Changing a nanobody's contacts with a bacterial TsaE protein, one variant at a time

The target was TsaE, the tRNA threonylcarbamoyladenosine biosynthesis protein, from Pirellulaceae; the chain shown may be one domain of it. The binder was a nanobody, a single antibody domain that usually grips its target through three loops, CDR1, CDR2 and CDR3. Both were numbered sequentially along the chains below.

Target sequence: MTTLTLSNIDLARLDKLASAIVAGFPSRAVIGLVGTLGAGKTTFTQALAAAMGIDPEDVTSPTFTLLSSYAARLPSGEIQLHHLDAYRIGDEDEFLELGVEELFEAPRSWTLIEWADRVESVLPTETLWITMEVDPAGGESPARIVTFASEDAVWRPALESLRRDAQSWGAVVR

Starting binder sequence: QVQLVESGGGLVQVGGSLRLSCVVSGSISRLQPIGWYRQAPGKRREMVADIRPLNYLNYAGSVKGRFTISRDNAKKTSYLQMNNVKPEDTGVYYCRLAARYDYWGQGTQVTVSS

Folding the sequences together gives this model.
């Protein structure tokens, strides 16, 4: 298990986090995004989209459409960003019927899944899990806590690089 | 109508043990993320332990090695085993389930006495 926890993530640091992720993550990724309503999952996705050259106003949670896809850019070149929302999925079979397994294996693609804990059993072991939380001790509009975890050690170099970057922004790192 | 009910709090001597339970009722298919927070008088509520995706167990540094979180999905219950308790562990302990909304229990008091 490889883990990283970043605290004190305000809006400015969220943009820095998105930029560091786009700069340092591989061109093929499956990312599970977990958090309650209002935790900032869509705001974070919009920050990633902006860092990848997508107009963030075009990115909304695909709660009813289930899947939206975008042409995106990493430093290594063009990729596809597939944005899914598993909140309304009735079971894992319904999720698989979206053709997601082909997305997981597609080169030069990111598959970003909101409410991914609802479909955990069908996600690949190399999935990177990102949990977003509002600091429960904070007041109105508090900073966020962002936790990264994966069973697959493939993420260790990317998360160690992110740890070093986050320290320079004034984020609290564990 | 999700409800979280904590039990098992009370008075415990320094160095002693206590086991907290949180029973979840209502229409919930997964107890994840689920965990425990605490609040001492005049202090901010702080995370104690939680269970995250991949059954990853996360602990506050102040309780690591002394407390153990667990979950029984069949009983829809989370447990916090508190061993070798210290005066600093005194406070109200809250169960939290982070589903569509954050659900919180009413809390159970733990008081550590010398």
């Amino acid at each position: 298990m490889t883990t990283l926890t970043l605290s004190n993530i305000d809006l400015a640091r969220l943009d820095k986090l998105a930029s560091a992720i786009v700069a340092g993550f591989p061109s093929r990724a499956v990312i599970g995004l977990v958090g309650t309503l209002g935790a900032g999952k869509t705001t974070f996705t919009q920050a990633l989209a902006a860092a990848m050259g997508i107009d963030p106003e075009d990115v909304t949670s695909p709660t009813f459409t289930l899947l939206s896809s975008y042409a995106a850019r990493l430093p290594s070149g063009e990729i596809q960003l597939h944005h899914l929302d598993a909140y309304r999925i009735g079971d894992e079979d319904e999720f698989l019927e979206l053709g997601v397994e082909e997305l997981f294996e597609a080169p030069r693609s990111w598959t970003l899944i909101e409410w991914a804990d609802r479909v955990e059993s069908v996600l690949p072991t190399e999935t990177l899990w990102i949990t977003m939380e509002v600091d429960p001790a904070g007041g109105e509009s508090p900073a966020r806590i962002v936790t990264f975890a994966s069973e697959d050690a493939v993420w260790r170099p990317a998360l160690e690089s992110l740890r070093r970057d986050a320290q320079s922004w004034g984020a609290v790192v564990r | 109508q999700v409800q979280l009910v904590e039990s098992g709090g009370g008075l415990v001597q320094v160095g002693g043990s206590l086991r907290l339970s949180c029973v979840v009722s209502g229409s919930i298919s997964r107890l994840q993320p689920i965990g425990w927070y605490r609040q001492a008088p005049g202090k901010r509520r702080e995370m104690v332990a939680d269970i995250r995706p991949l059954n990853y167990l996360n602990y506050a540094g102040s309780v690591k090695g002394r407390f153990t979180i667990s979950r029984d999905n069949a009983k829809k219950t989370s447990y916090l085993q508190m061993n070798n308790v210290k005066p600093e562990d005194t406070g109200v302990y809250y169960c939290r389930l982070a589903a569509r909304y954050d659900y919180w229990g009413q809390g159970t008091q733990v008081t550590v006495s010398s």

Every structure and every binding outcome here was computed, not measured, so read each as a prediction.

The target site combined strand residues such as T3, W129, T131, E133 and T147 with helix residues D117 and E120 and loop residues such as M1, L37, W115 and R174. It therefore offered greasy and aromatic surface, several acids and at least one base. The starting binder had no confidently modelled pose on it, so its contacts could not be listed. Each variant was compared with the incumbent, the best design so far, and replaced it only if predicted to be better.

1. The first variant carried one change in CDR2, Y56F, which removed the tyrosine's hydroxyl and kept its ring. No contact could be assigned to Y56 beforehand. The predicted interface of Y56F was likely worse than that of the incumbent, so the starting design stayed. F56 had no reliable placement either, and the contacts could not explain the result.

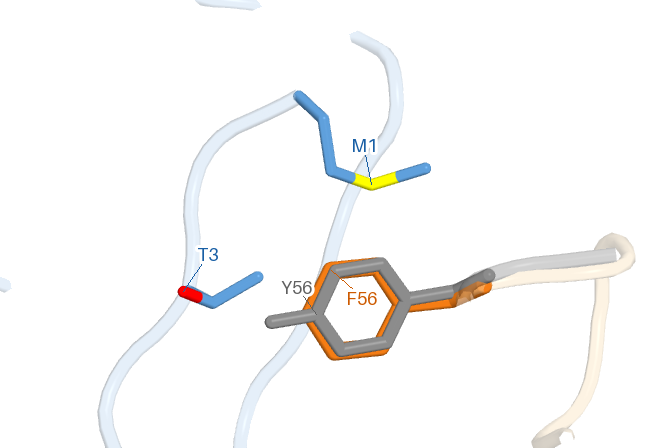
Y56F near target residues M1 and T3, with the old side chain in gray, the new one in orange and the target's residues in blue. Only one of the repeated predictions is pictured each time, with dashes for its possible hydrogen bonds; the text follows the consensus of the predictions, so the two can differ.

2. The next variant, Y56R, replaced the same CDR2 ring with a long, positively charged side chain. The contacts of Y56 were still unknown. With Y56R, predicted binding deteriorated versus the incumbent, and the change was dropped. The model did not place R56 confidently, so whether its charge or its shape mattered remained open.

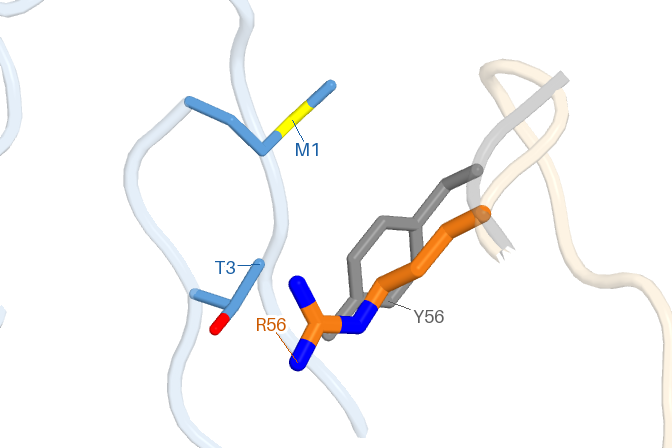
Y56R near target residues M1 and T3.

3. Three changes came together: Q32K in CDR1, and R96Y and D102Y in CDR3. They added a positive charge, removed another, and swapped an acid for an aromatic ring. None of the old residues had a dependable contact. Predicted binding to the target after these changes was reduced, tentatively, and the incumbent stayed. No trustworthy pose emerged, and the three effects could not be separated.

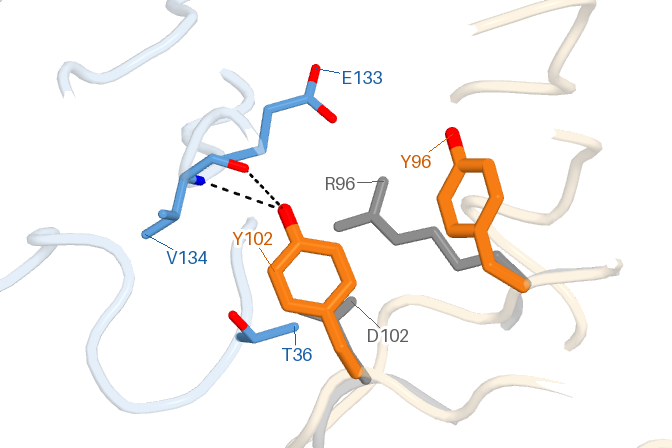
R96Y and D102Y near target residues T36, E133 and V134.

4. This variant joined R30M in CDR1 to R52G and L54F in CDR2. Two positive charges disappeared, while a leucine became a larger aromatic. The roles of the old residues were not resolved. The modelled interface was likely worse than the incumbent's, so none of the changes was kept. The loss of two arginines might have hurt at a site with several acids, but no contacts were available to confirm it.

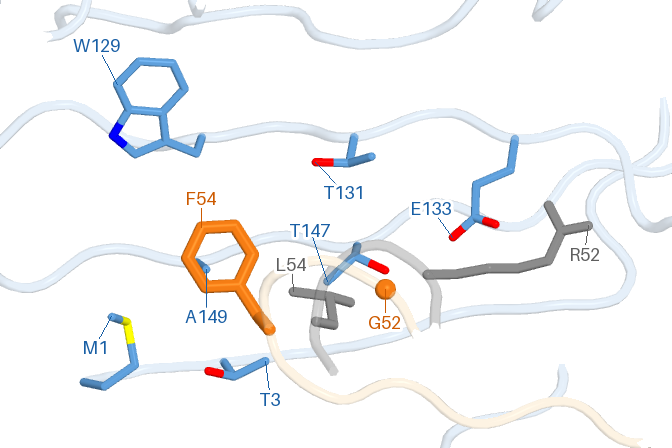
R52G and L54F near target residues including M1, W129, E133 and A149, with the old binder laid onto the new pose.

5. R52P and L54Y in CDR2 were combined with Y101K in CDR3. An arginine gave way to a rigid proline, a leucine to a tyrosine, and a tyrosine to a lysine. The starting contacts at all three positions were uncertain. Binding was predicted to deteriorate versus the incumbent, which was retained. With no secure pose before or after, the damage could not be assigned to any one change.

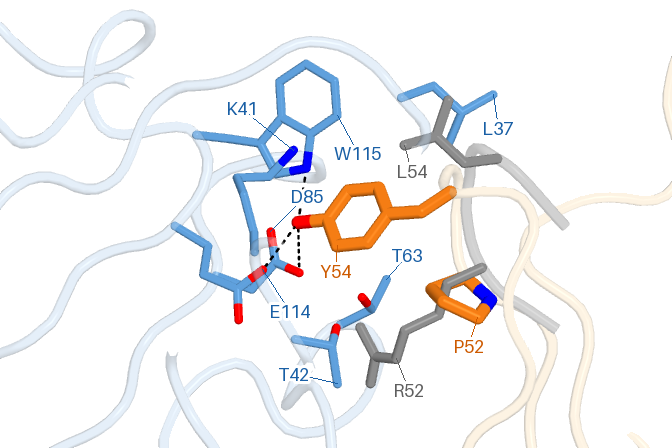
R52P and L54Y near target residues including L37, K41, D85 and W115, with the old binder laid onto the new pose.

6. Y56K returned to CDR2 alone, exchanging the aromatic ring for a flexible, positively charged chain. Y56 still had no assignable partner. Predicted binding after Y56K was reduced, tentatively, and the change was not carried forward. K56 gained no clear partner, so the contacts again gave no reason.

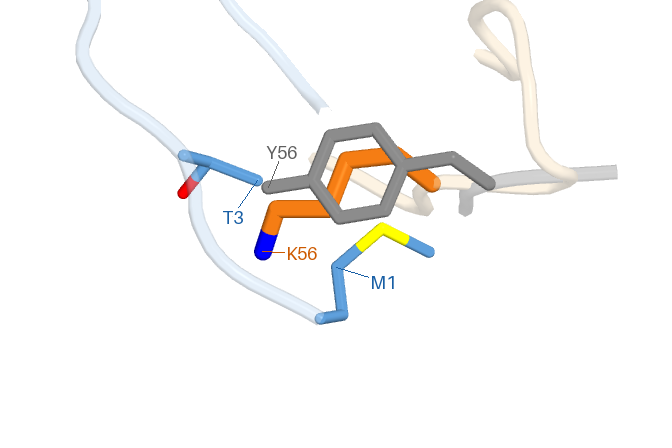
Y56K near target residues M1 and T3.

7. P53D in CDR2 was grouped with Y101I and D102V in CDR3. The first put an acid in place of a proline; the others made the CDR3 positions more purely nonpolar. No earlier contact was reliable at any of them. The variant's interface was likely worse than the incumbent's, by prediction, and the starting design remained. The new side chains had no confident placement, and the grouping hid their separate effects.

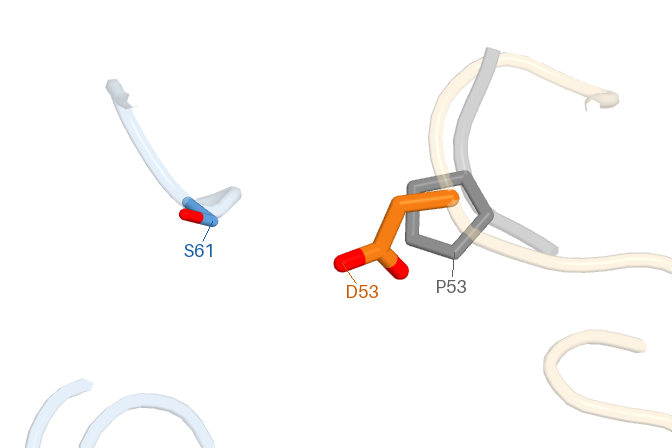
P53D near target residue S61, with the old binder laid onto the new pose.

8. R100I replaced a charged CDR3 arginine with a compact, greasy side chain. What R100 had been touching was not established. Predicted binding of R100I deteriorated versus the incumbent, so R100 was kept. The contacts of I100 were equally unclear and offered no explanation.

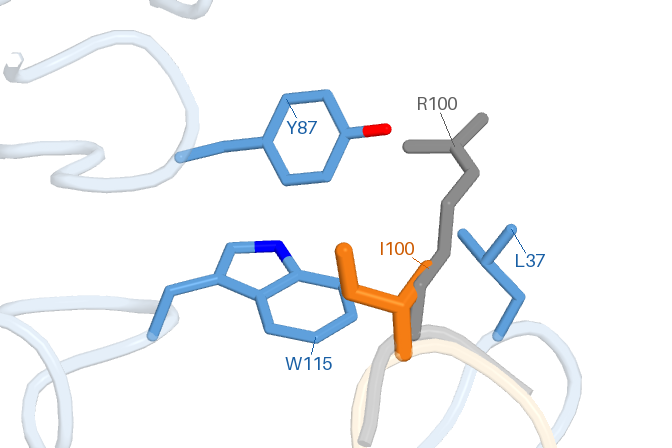
R100I near target residues L37, Y87 and W115.

9. R100W tried a bulky aromatic at the same CDR3 position. The old arginine still lacked a known partner. Predicted binding to the target after R100W was reduced, tentatively, and the variant was set aside. W100 did not settle into a reliable pose, so its size could not be tied to the loss.

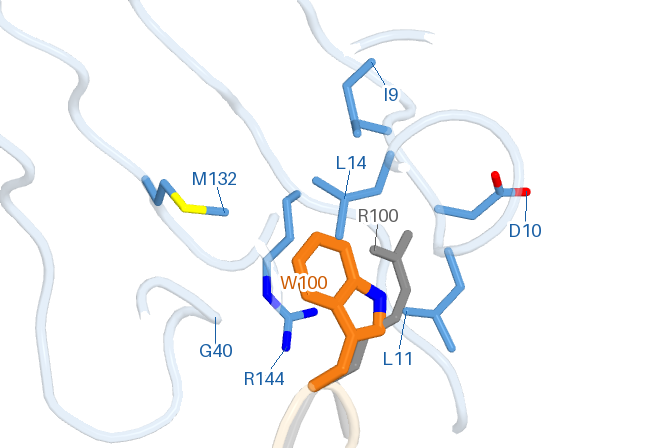
R100W near target residues including L11, L14, M132 and R144, with the old binder laid onto the new pose.

10. R100F offered a smaller aromatic, without tryptophan's second ring or its polar nitrogen. There was still no dependable contact for R100. The predicted interface was likely worse than that of the incumbent, and the change was rejected. F100 was not confidently placed, leaving the cause open.

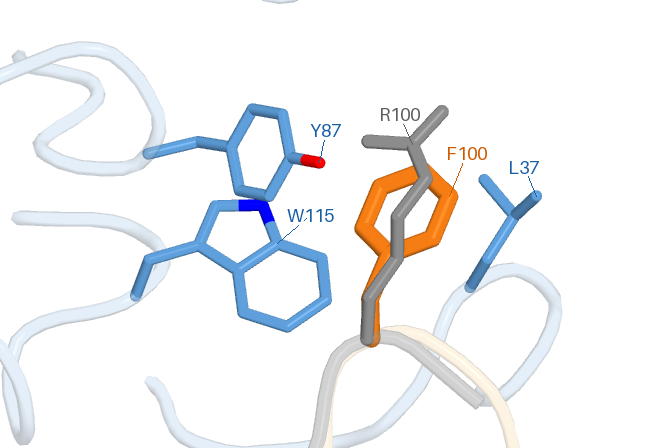
R100F near target residues L37, Y87 and W115.

11. This variant combined L31V in CDR1, N58D in CDR2 and R100Y in CDR3. They trimmed a greasy side chain, introduced an acid, and replaced an arginine with a hydroxyl-bearing aromatic. The three old residues had no confident contacts. Predicted binding improved over the incumbent, so all three changes were carried forward. D58 now formed a modelled salt bridge with the target's R174. Y100 packed against L37, Y87 and W115, and its backbone hydrogen-bonded to that of L37, while V31 had no steady contact. Opposite charges at D58 and R174 probably helped, but no single change could take the credit.

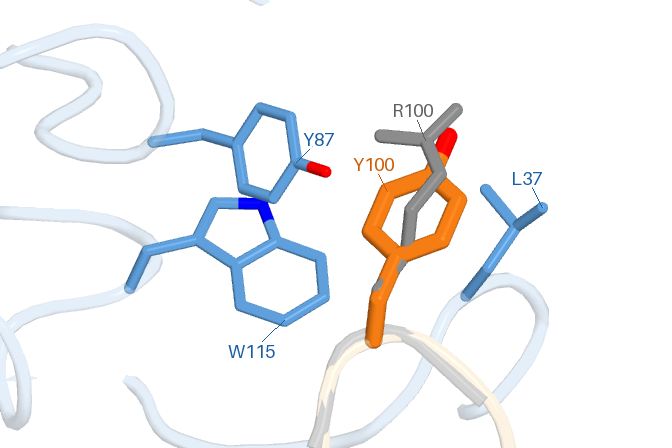
R100Y near target residues L37, Y87 and W115.

12. Y56N was made on the new incumbent, shrinking a CDR2 aromatic to a small polar side chain. Y56 had been packing against the target's T3. Predicted binding after Y56N was improved, tentatively, and N56 was carried forward. It rested on M1 instead, while R52 gained packing with T131 and L54 with A149; Y37 lost a hydrogen bond to E133. The smaller side chain may have made room for its CDR2 neighbors.

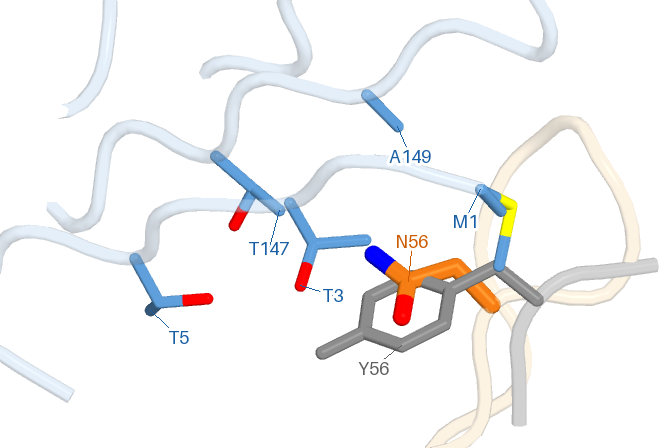
Y56N near target residues M1, T3, T5, T147 and A149.

13. Q32H changed a neutral CDR1 side chain to an aromatic one that can carry a positive charge. Q32 had made no steady contact with the target. The predicted interface was likely far better than that of the incumbent, so H32 was kept. H32 hydrogen-bonded to D117 and packed against it. Nearby, S29 gained a hydrogen bond to E120, R30 a salt bridge with E151, and V31 packing on W129. Some packing by P33 and R52 was lost. Histidine's polarity and possible positive charge probably suited the acidic D117.

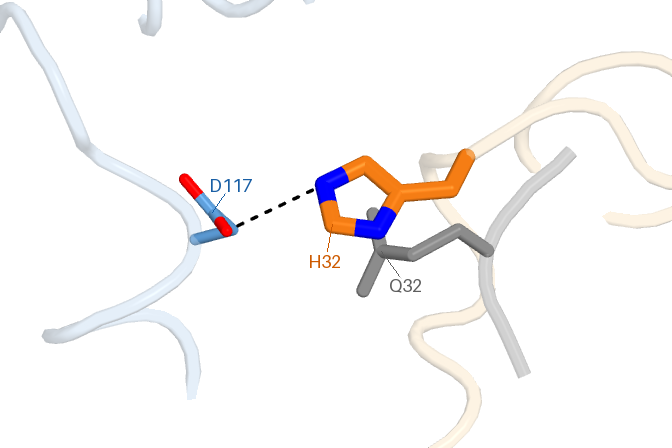
Q32H near target residue D117, with the old binder laid onto the new pose.

14. P53T exchanged a nonpolar CDR2 ring for a polar side chain of similar size. P53 had packed against T131 and T147. Predicted binding deteriorated sharply versus the incumbent, and P53 was retained. T53 made no steady contact and the pose shifted. V31's backbone hydrogen bond to T131, P33's packing on E133 and D50's salt bridge with R174 all disappeared. Losing the nonpolar proline surface was a plausible cause.

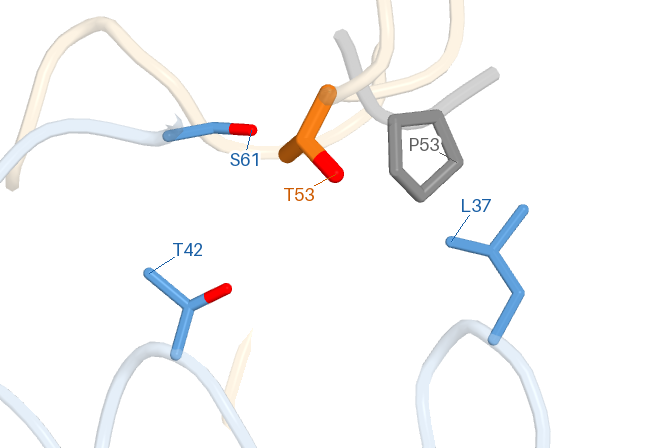
P53T near target residues L37, T42 and S61, with the old binder laid onto the new pose.

15. V31A in CDR1 came with A98N and Y100R in CDR3. V31 had packed on W129 and made a backbone hydrogen bond to T131; A98 had only slight contact with T36 and E133; Y100 had packed on L37 and W115, with a backbone-to-backbone hydrogen bond to L37. Predicted binding after the three changes was reduced, tentatively, and the incumbent stayed. A31 touched V34 and W129 but lost the bond to T131. N98 remained marginal. R100 kept its backbone bond and packed on Y87 and W115, but not L37. Elsewhere, R44 and N56 gained hydrogen bonds, while D50 lost its salt bridge with R174. That lost charge pairing may have contributed, though the changes were not separated.

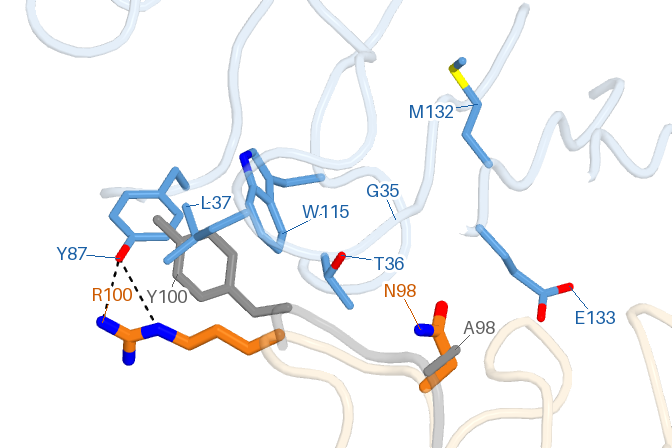
A98N and Y100R near target residues including T36, L37, Y87, W115 and E133.

16. V31T and P33V in CDR1 were joined by N56D in CDR2. V31 had packed on W129 and used its backbone to bond to T131, P33 had packed on T131 and E133, and N56 had packed on T3. The predicted interface was likely about equal to that of the incumbent, which was therefore retained. T31 preserved both of V31's contacts, V33 held T131 and E133 only weakly, and D56 added a hydrogen bond to T3. Elsewhere, R52 gained a hydrogen bond to T5, while R96 lost one to the backbone of V134. These gains and losses may have roughly balanced.

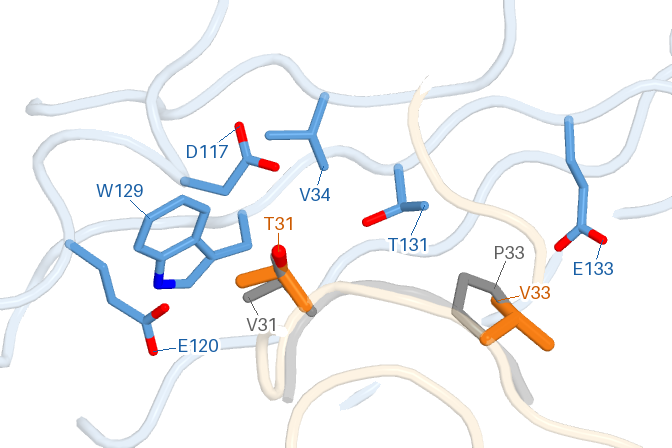
V31T and P33V near target residues including V34, D117, W129, T131 and E133.

17. L54R placed a long, charged side chain where CDR2 had a greasy one. L54 had packed against M1, W129, A149 and S150. Binding with L54R was predicted to deteriorate greatly versus the incumbent, so L54 stayed. The variant had no confident pose. A positive charge was probably a poor match for this largely nonpolar patch.

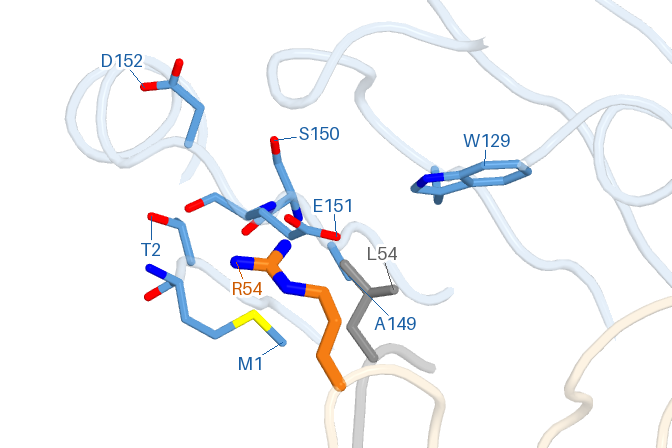
L54R near target residues including M1, W129, A149 and E151, with the variant laid onto the earlier design's pose.

The best design overall was the Q32H variant, which also carried L31V, Y56N, N58D and R100Y. It was predicted to bind far better than the starting design, with a confidently modelled interface.

Final binder sequence: QVQLVESGGGLVQVGGSLRLSCVVSGSISRVHPIGWYRQAPGKRREMVADIRPLNNLDYAGSVKGRFTISRDNAKKTSYLQMNNVKPEDTGVYYCRLAAYYDYWGQGTQVTVSS

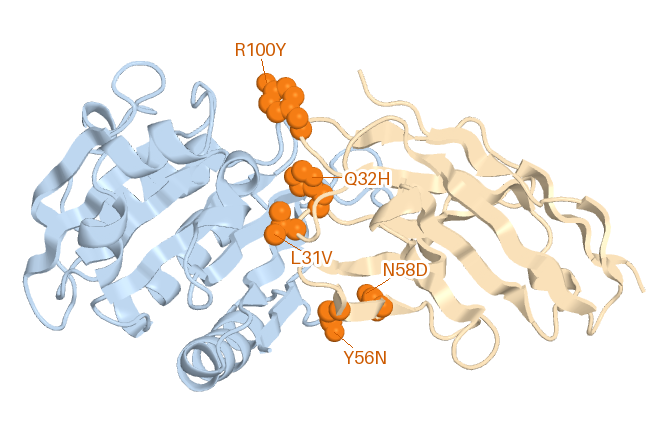
The whole final complex, with the target in pale blue, the binder in pale orange and the side chains that differ from the start as orange spheres.

What this target wants from a binder, as far as these predictions go, is a greasy CDR2 center flanked by well-matched charges. They favor leucine at 54, against M1, W129 and A149, and proline at 53, against T131 and T147. Arginine at 54 and threonine at 53 were each predicted to be very costly. Phenylalanine and tyrosine at 54 also fared worse, but only alongside other changes.

At 56, the predictions favor a small polar residue: asparagine helped, aspartate was tolerated in a group, and phenylalanine, arginine and lysine fared worse in the starting design. At 32, histidine suited D117. Lysine there failed only in a group, before any confident pose, so it was not fairly tested.

Charge pairing appears useful around the edges. D50 and D58 faced R174, R30 faced E120 and E151, and R52 and R96 faced E133. Avoid casually removing these charges, though the benefit of D58 was never isolated, and changes at R30, R52 and R96 were tested only in groups. R52 also lay near R174, a like-charge neighbor that might limit its value.

At 31, valine or threonine could pack on W129 while the backbone bonded to T131; alanine lost that bond in a poorer group. At 100, tyrosine packed on L37 and W115, but its benefit was not separated from its companions'. Isoleucine, tryptophan and phenylalanine fared worse there in the starting design, so greasiness or aromaticity alone is not a safe rule.